Q: The target is a carboxypeptidase regulatory-like domain-containing protein from an Acidobacteriota bacterium: MWNRRRLLACLLLGSSSLWAKKKKKKAAKDENLGLLTGTVFQSSGFSLPGAKVTATAEDDPKVKFETISDGRGEFSFRAPAGAEPGSARRYKVRAEAKGFQPGEKSADVYLAQRTNMNLLLSPEKAQ

The starting minibinder is: QQTEKDEEARRMALELQRNMGSPEFESLYKRYKKEVDKGNFDDDTRIIIRNHKKEYEERKAELQQ

A model of the two together, with the target as the first chain:
């Protein structure tokens, strides 16, 4: 089975400013990414498309990402990982959707690895 | 590990969802329920899988009315 991340170079190629007037430190920092993926589920057990998903680093609230769950309820982030191999950077992952209470769960992101998680949203109680 | 468990849970949940209206649902649910009951899955996974059965029974009841 093929385990290599064939697209790590694509991250570098996708940045129009990566090599222009950049310091080596910045290029190395851009390579410290992991993949944070998951699926939002609703109370019926079905996947929940269209949920707003926000990932915020617990050690720095300025490191923040947002996306919308797709037609299969899935989301993904390319997010800064732990600085050293085998160390993690922890993110608070929050999903919001109309009619549901926000769901929240922490996930650890490791360098050049995929982290997968599921979020289950409970219905908002109508009073 | 947790990532692999959550991926397996996702696959089970999506397969149940896809088969919600088919006669294969009941056998599929029984298999996945057994896997979840035996495995080291978290509470959210147990809820997700169980609630597919609840939805299935509700849909059956509505069709019989």
């Amino acid at each position: 089975m093929w385990n290599r991340r064939r697209l790590l170079a694509c991250l570098l190629l996708g940045s129009s400013s990566l090599w222009a007037k950049k310091k080596k430190k910045k290029a190395a920092k851009d390579e410290n990414l992991g993949l944070l993926t998951g699926t939002v589920f609703q109370s019926s057990g079905f996947s929940l498309p269209g949920a707003k998903v926000t990932a915020t680093a617990e050690d720095d609230p300025k490191v923040k990402f947002e996306t919308i769950s797709d037609g299969r309820g899935e989301f993904s982030f390319r997010a800064p990982a732990g600085a050293e191999p085998g160390s993690a950077r922890r993110y608070k992952v929050r999903a919001e959707a109309k009619g549901f209470q926000p769901g929240e769960k922490s996930a650890d992101v490791y360098l050049a690895q995929r982290t997968n998680m599921n979020l289950l949203l409970s219905p908002e109680k109508a009073q | 590990q947790q990532t692999e468990k959550d991926e397996e849970a996702r696959r089970m949940a999506l397969e149940l969802q896809r088969n919600m209206g088919s006669p294969e649902f009941e056998s599929l649910y029984k298999r996945y329920k057994k896997e979840v009951d035996k495995g080291n899955f978290d509470d959210d996974t147990r809820i997700i899988i169980r609630n597919h059965k609840k939805e299935y029974e509700e849909r059956k009841a509505e069709l019989q009315q």

A: Every structure and binding outcome here comes from computation, not measurement.

Q: What does the first trial, D6E/R10Q, do?

A: Predicted binding is reduced. In the binder's first helix, D6 hydrogen-bonds to target N118, while R10 lies against target T39 and F41 and forms a salt bridge with E74. Glutamine cannot supply that charge, but the mutant has no reliable modelled placement, and either mutation could be responsible.

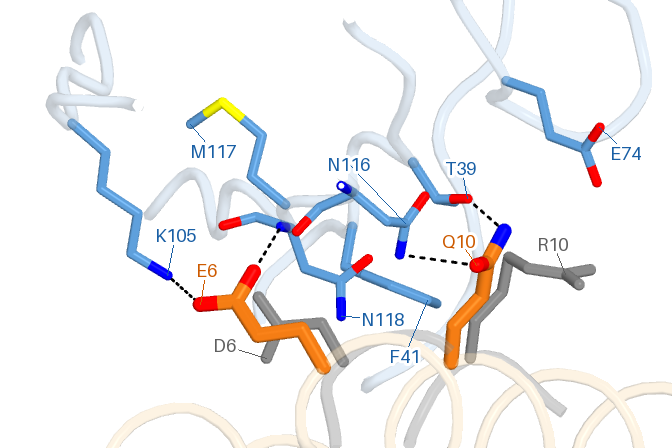
D6E/R10Q near target F41, E74 and N118, with old side chains gray, new ones orange and target residues blue. Only one of the repeated predictions is pictured each time, with dashes for its possible hydrogen bonds; the text counts only contacts that most of the models share.

Q: What about D6N/L14S?

A: It brings a large predicted gain and becomes the parent sequence. N6 keeps a backbone hydrogen bond to target N118 and trades the bond to that residue's backbone for one to N116's. An amide can donate hydrogen bonds, which may suit this exposed strand. S14 gives up only leucine's faint contacts, though the two effects are not separated.

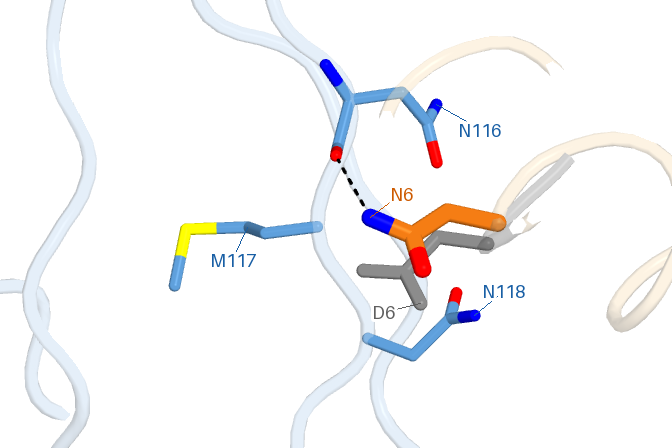
D6N beside target N116, M117 and N118.

Q: And Q17S, further along that helix?

A: It underperforms in silico. Serine still touches target F46 but loses glutamine's hydrogen bond to the S47 backbone, probably for lack of reach. Binder H52 also loses contact with F46.

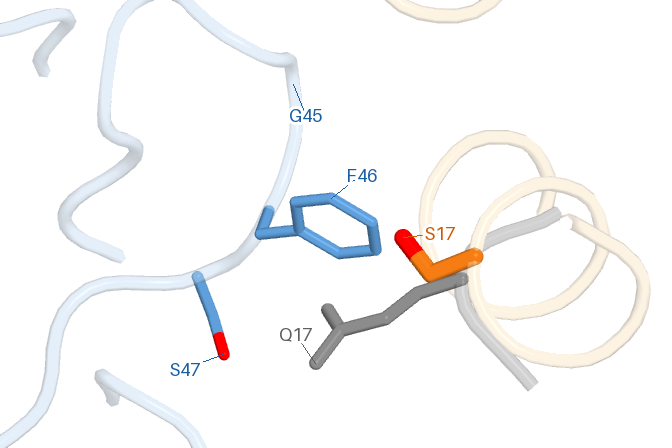
Q17S beside target G45, F46 and S47.

Q: How does A9D fare?

A: Predicted affinity falls sharply. Binder A9 only grazes target N118, and aspartate leaves the binder without a trustworthy pose. There may be little room for a larger, charged group there.

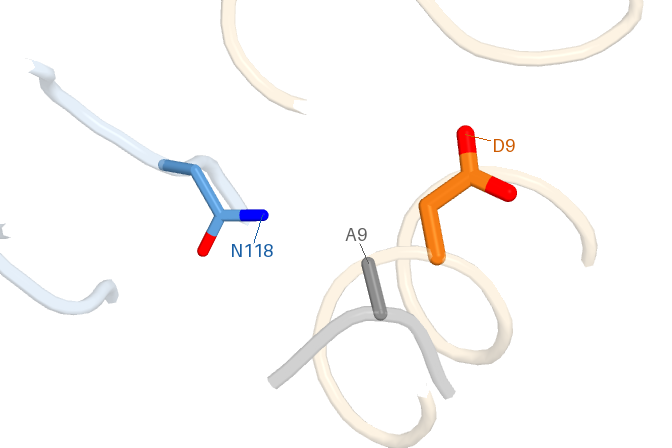
A9D beside target N118.

Q: What happens with T3D/R59K?

A: This is a large predicted loss. Near the binder's N-terminus, D3 keeps threonine's hydrogen bond to the target N116 backbone but loses its packing against that residue, as does binder E7. In the third helix, K59 drops arginine's contact with target F46. Either change could matter.

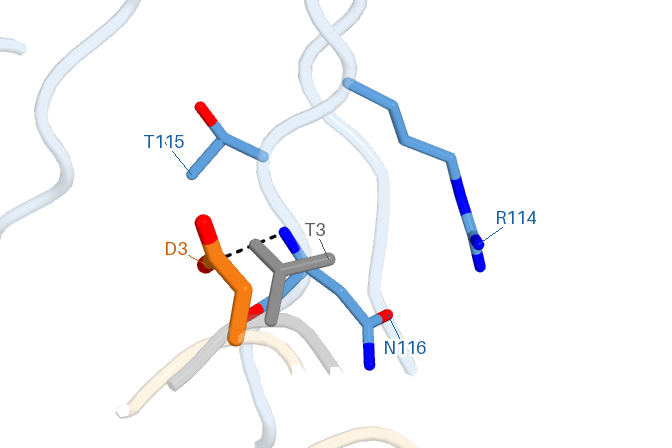
T3D beside target R114, T115 and N116.

Q: What does R10K/S14L do?

A: Predicted binding is improved, making this the parent sequence. K10 preserves arginine's contacts with target T39 and F41 and its salt bridge to E74, although it sits near the like-charged R72. The restored L14 brushes target S47, R72 and E74. These similar contacts do not clearly explain the gain.

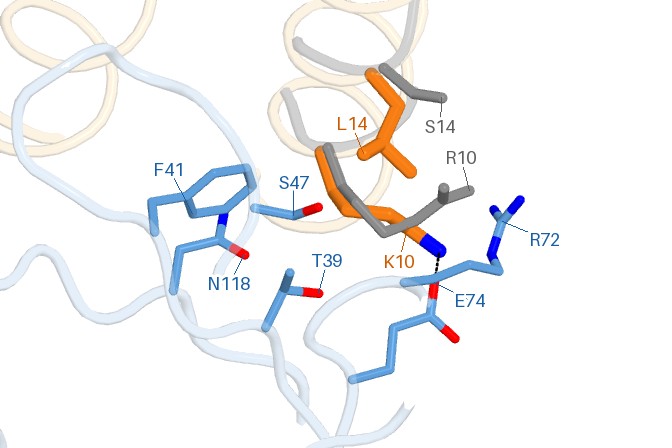
R10K/S14L near target T39, F41, R72 and E74.

Q: What about T3E/N51L?

A: The pair underperforms badly in silico. Binder T3 hydrogen-bonds to the backbones of target R114 and N116, whereas E3 keeps only the N116 bond. In the third helix, L51 exchanges a hydrogen bond to the target S43 backbone for packing against S43, G45 and L120. Binder K10 also loses target F41. This trial alone cannot divide the blame.

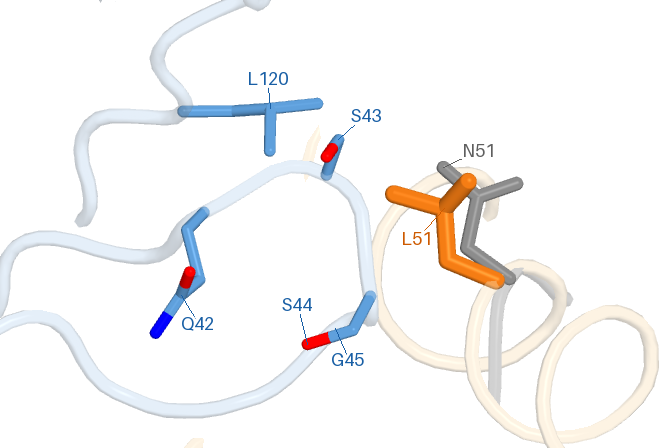
N51L beside target S43, G45 and L120.

Q: And T3D/L14Y?

A: Predicted affinity drops steeply. D3 touches target T115 but loses the R114 backbone bond and the packing against N116. Y14 rests on target R72, which leucine only skims. Both aspartate variants lose N116 packing, suggesting a poor fit at position 3, though neither isolates it.

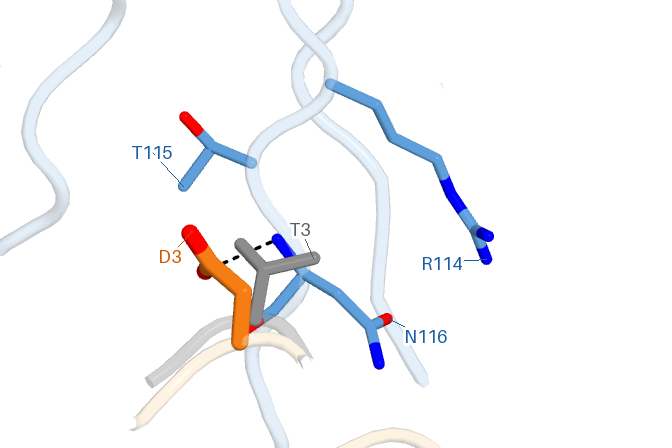
T3D beside target R114, T115 and N116.

Q: How does N6L fare?

A: Predicted binding is greatly reduced. Binder N6 nestles against target N116 and M117 and hydrogen-bonds to the N116 backbone. Leucine is similar in size but has no polar group to offer that strand, which may be why no convincing pose emerges.

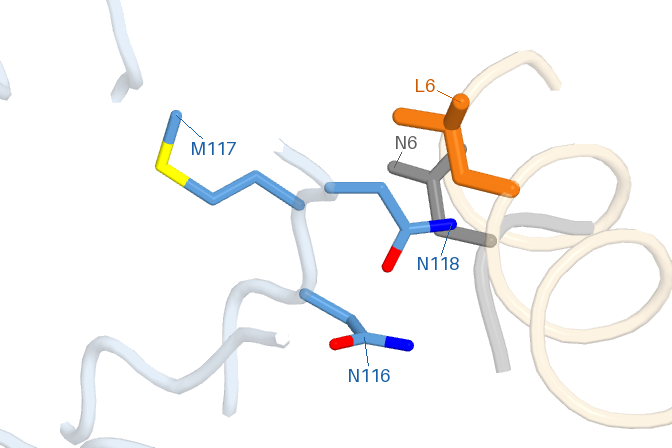
N6L beside target N116, M117 and N118.

Q: What comes of M20I/E55R?

A: The result is a predicted loss. In a binder loop, I20 touches target F46 just as methionine does. In the third helix, R55 reaches F46 too, where glutamate only grazes target S44. The contacts leave the loss unexplained.

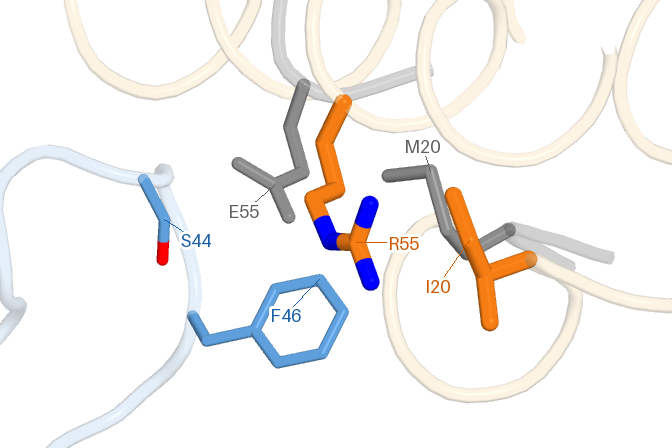
M20I/E55R near target S44 and F46.

Q: What does E7H do?

A: Predicted affinity falls. Both side chains lie against target N116, but only glutamate forms a salt bridge with R114. That part of the target seems to favor a negative partner at binder position 7.

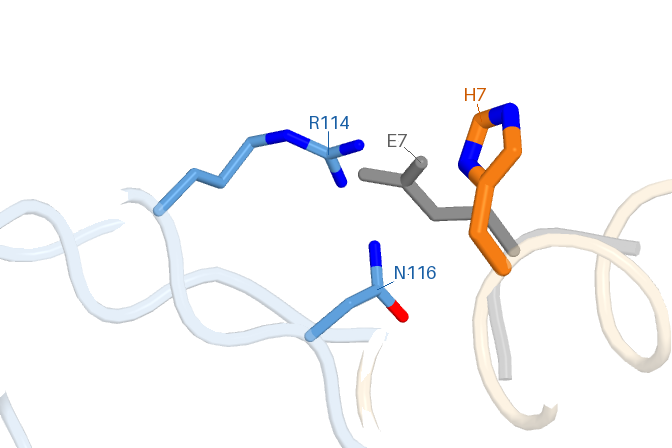
E7H beside target R114 and N116.

Q: And T3E by itself?

A: It gives a large predicted loss. Glutamate touches target T115 but gives up the R114 backbone bond and the N116 packing, while binder K10 loses T39 and F41. Threonine's compact shape and hydroxyl probably seat this helix against the strand better than an acidic side chain can.

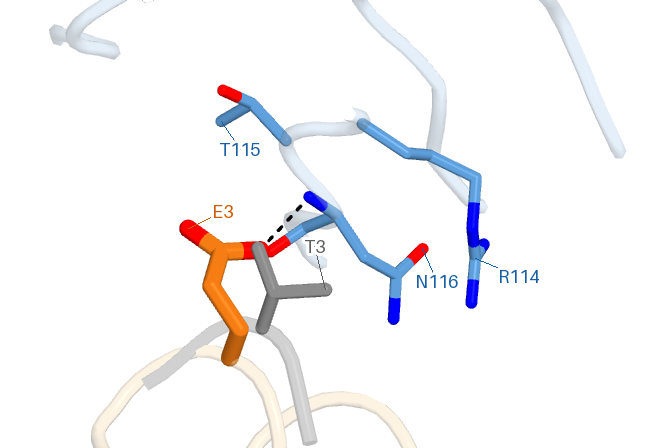
T3E beside target R114, T115 and N116.

Q: What about N51L by itself?

A: It outperforms in silico and becomes the parent sequence. Leucine gives up the hydrogen bond to the target S43 backbone and settles against S43, G45 and L120, while binder I48 loses G45. Nonpolar packing seems worth more here than that bond, and the T3E/N51L loss now points to T3E.

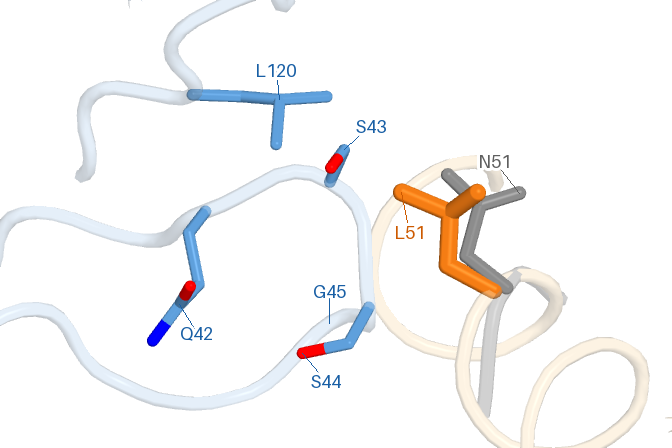
N51L beside target S43, G45 and L120.

Q: How does L14K fare?

A: Predicted binding is much reduced. Where leucine makes only glancing contact, K14 hydrogen-bonds to the target R72 backbone and forms a salt bridge with E74. However, binder K10 loses target T39 and F41. The two lysines may compete for E74, drawing K10 out of place.

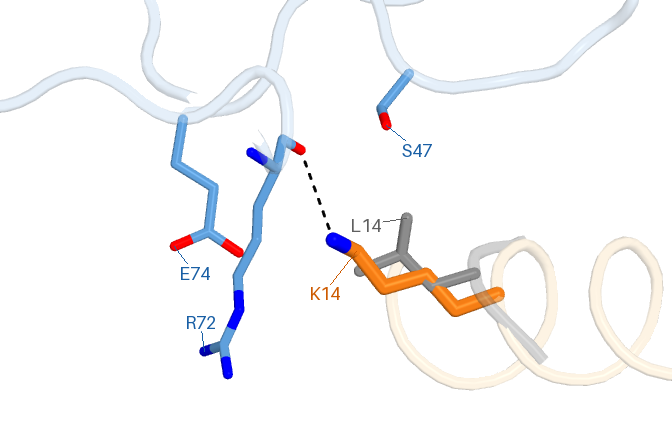
L14K beside target S47, R72 and E74.

Q: What happens with N6F/H52L?

A: Predicted affinity falls a long way, and the binder cannot be placed reliably. Phenylalanine replaces the amide that bonds to the target N116 backbone with a bulky ring. In the third helix, leucine cannot make histidine's hydrogen bond to the target G45 backbone. Either could contribute.

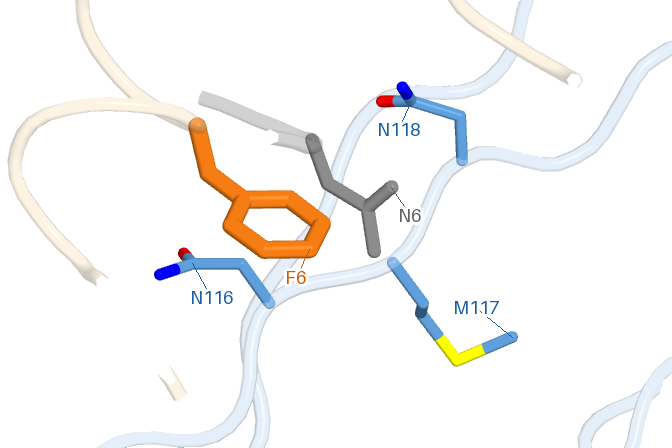
N6F beside target N116, M117 and N118.

Q: And H52L alone?

A: Predicted binding is essentially unchanged, so the parent sequence keeps H52. Leucine loses the target G45 hydrogen bond but still covers G45 and F46. That bond appears dispensable, which implicates N6F in the previous loss.

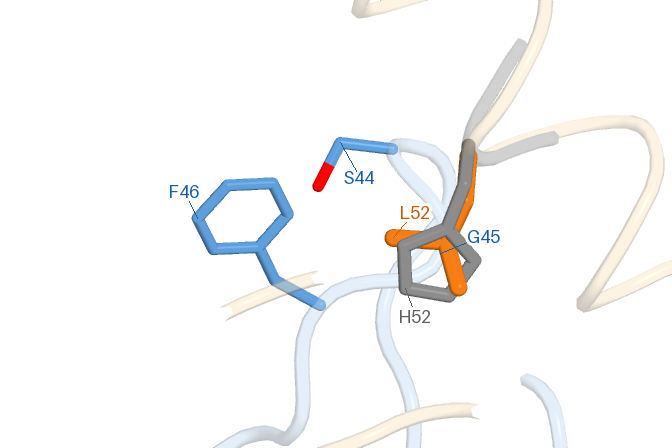
H52L beside target S44, G45 and F46.

Q: What does T3Y/H52M do?

A: It underperforms heavily in silico, with no dependable pose. Tyrosine puts a large ring where threonine fits against target R114, T115 and N116, and methionine replaces the histidine at G45 and F46. Since position 52 tolerates leucine, T3Y is the likelier cause, though it is not isolated.

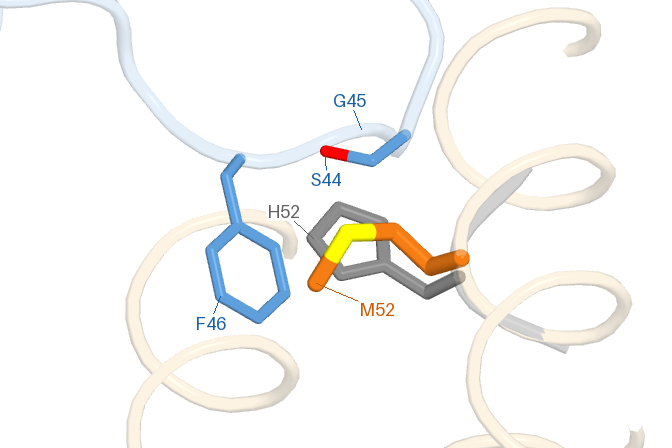
H52M beside target S44, G45 and F46.

Q: What about N6V/I48L?

A: The outcome is a large predicted loss. V6 still touches target N116 and M117 and keeps its backbone bond to N118, but loses the bond to the N116 backbone. Binder T3 loses both its hydrogen bonds as well. In the third helix, L48 keeps target F41 but trades L120 for G45. The damage to the strand contacts fits the N6L result, though I48L may contribute.

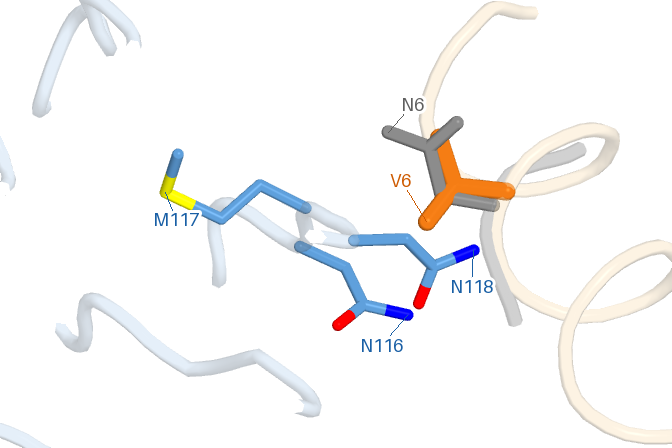
N6V beside target N116, M117 and N118.

Q: Which design is best overall?

A: The one carrying D6N/R10K/N51L, with L14 as at the start. Its modelled interface is confident, and its predicted binding is far better than the starting design's: QQTEKNEEAKRMALELQRNMGSPEFESLYKRYKKEVDKGNFDDDTRIIIRLHKKEYEERKAELQQ

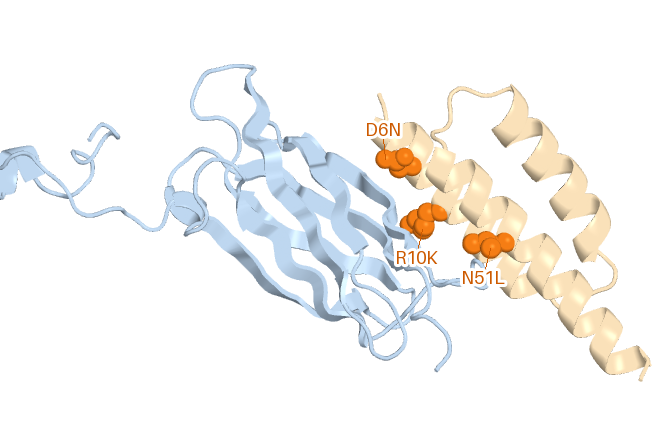
The final complex, with the target pale blue, the binder pale orange and side chains that differ from the start as orange spheres.

Q: What does this target want from a binder?

A: The predictions favor compact, hydrogen-bonding side chains along the target strand from R114 to N118, namely threonine at binder position 3 and asparagine at 6. They also favor glutamate at 7 for target R114, a small residue at 9, and a positive residue at 10 that lies across T39 and F41 while pairing with E74. Glutamine at 17 has the reach for the target S47 backbone.

In the third helix, they favor leucine at 51, joining binder I47 and I48 around target L120. Position 52 covers target G45 and F46 with either histidine or leucine. Binder D42 and D44 pair with target K105, though neither is varied.

The predictions argue against acidic residues at 3 and 9, probably a large ring at 3, nonpolar residues at 6, serine at 17, and lysine at 14, whose new contacts come at the expense of K10's packing.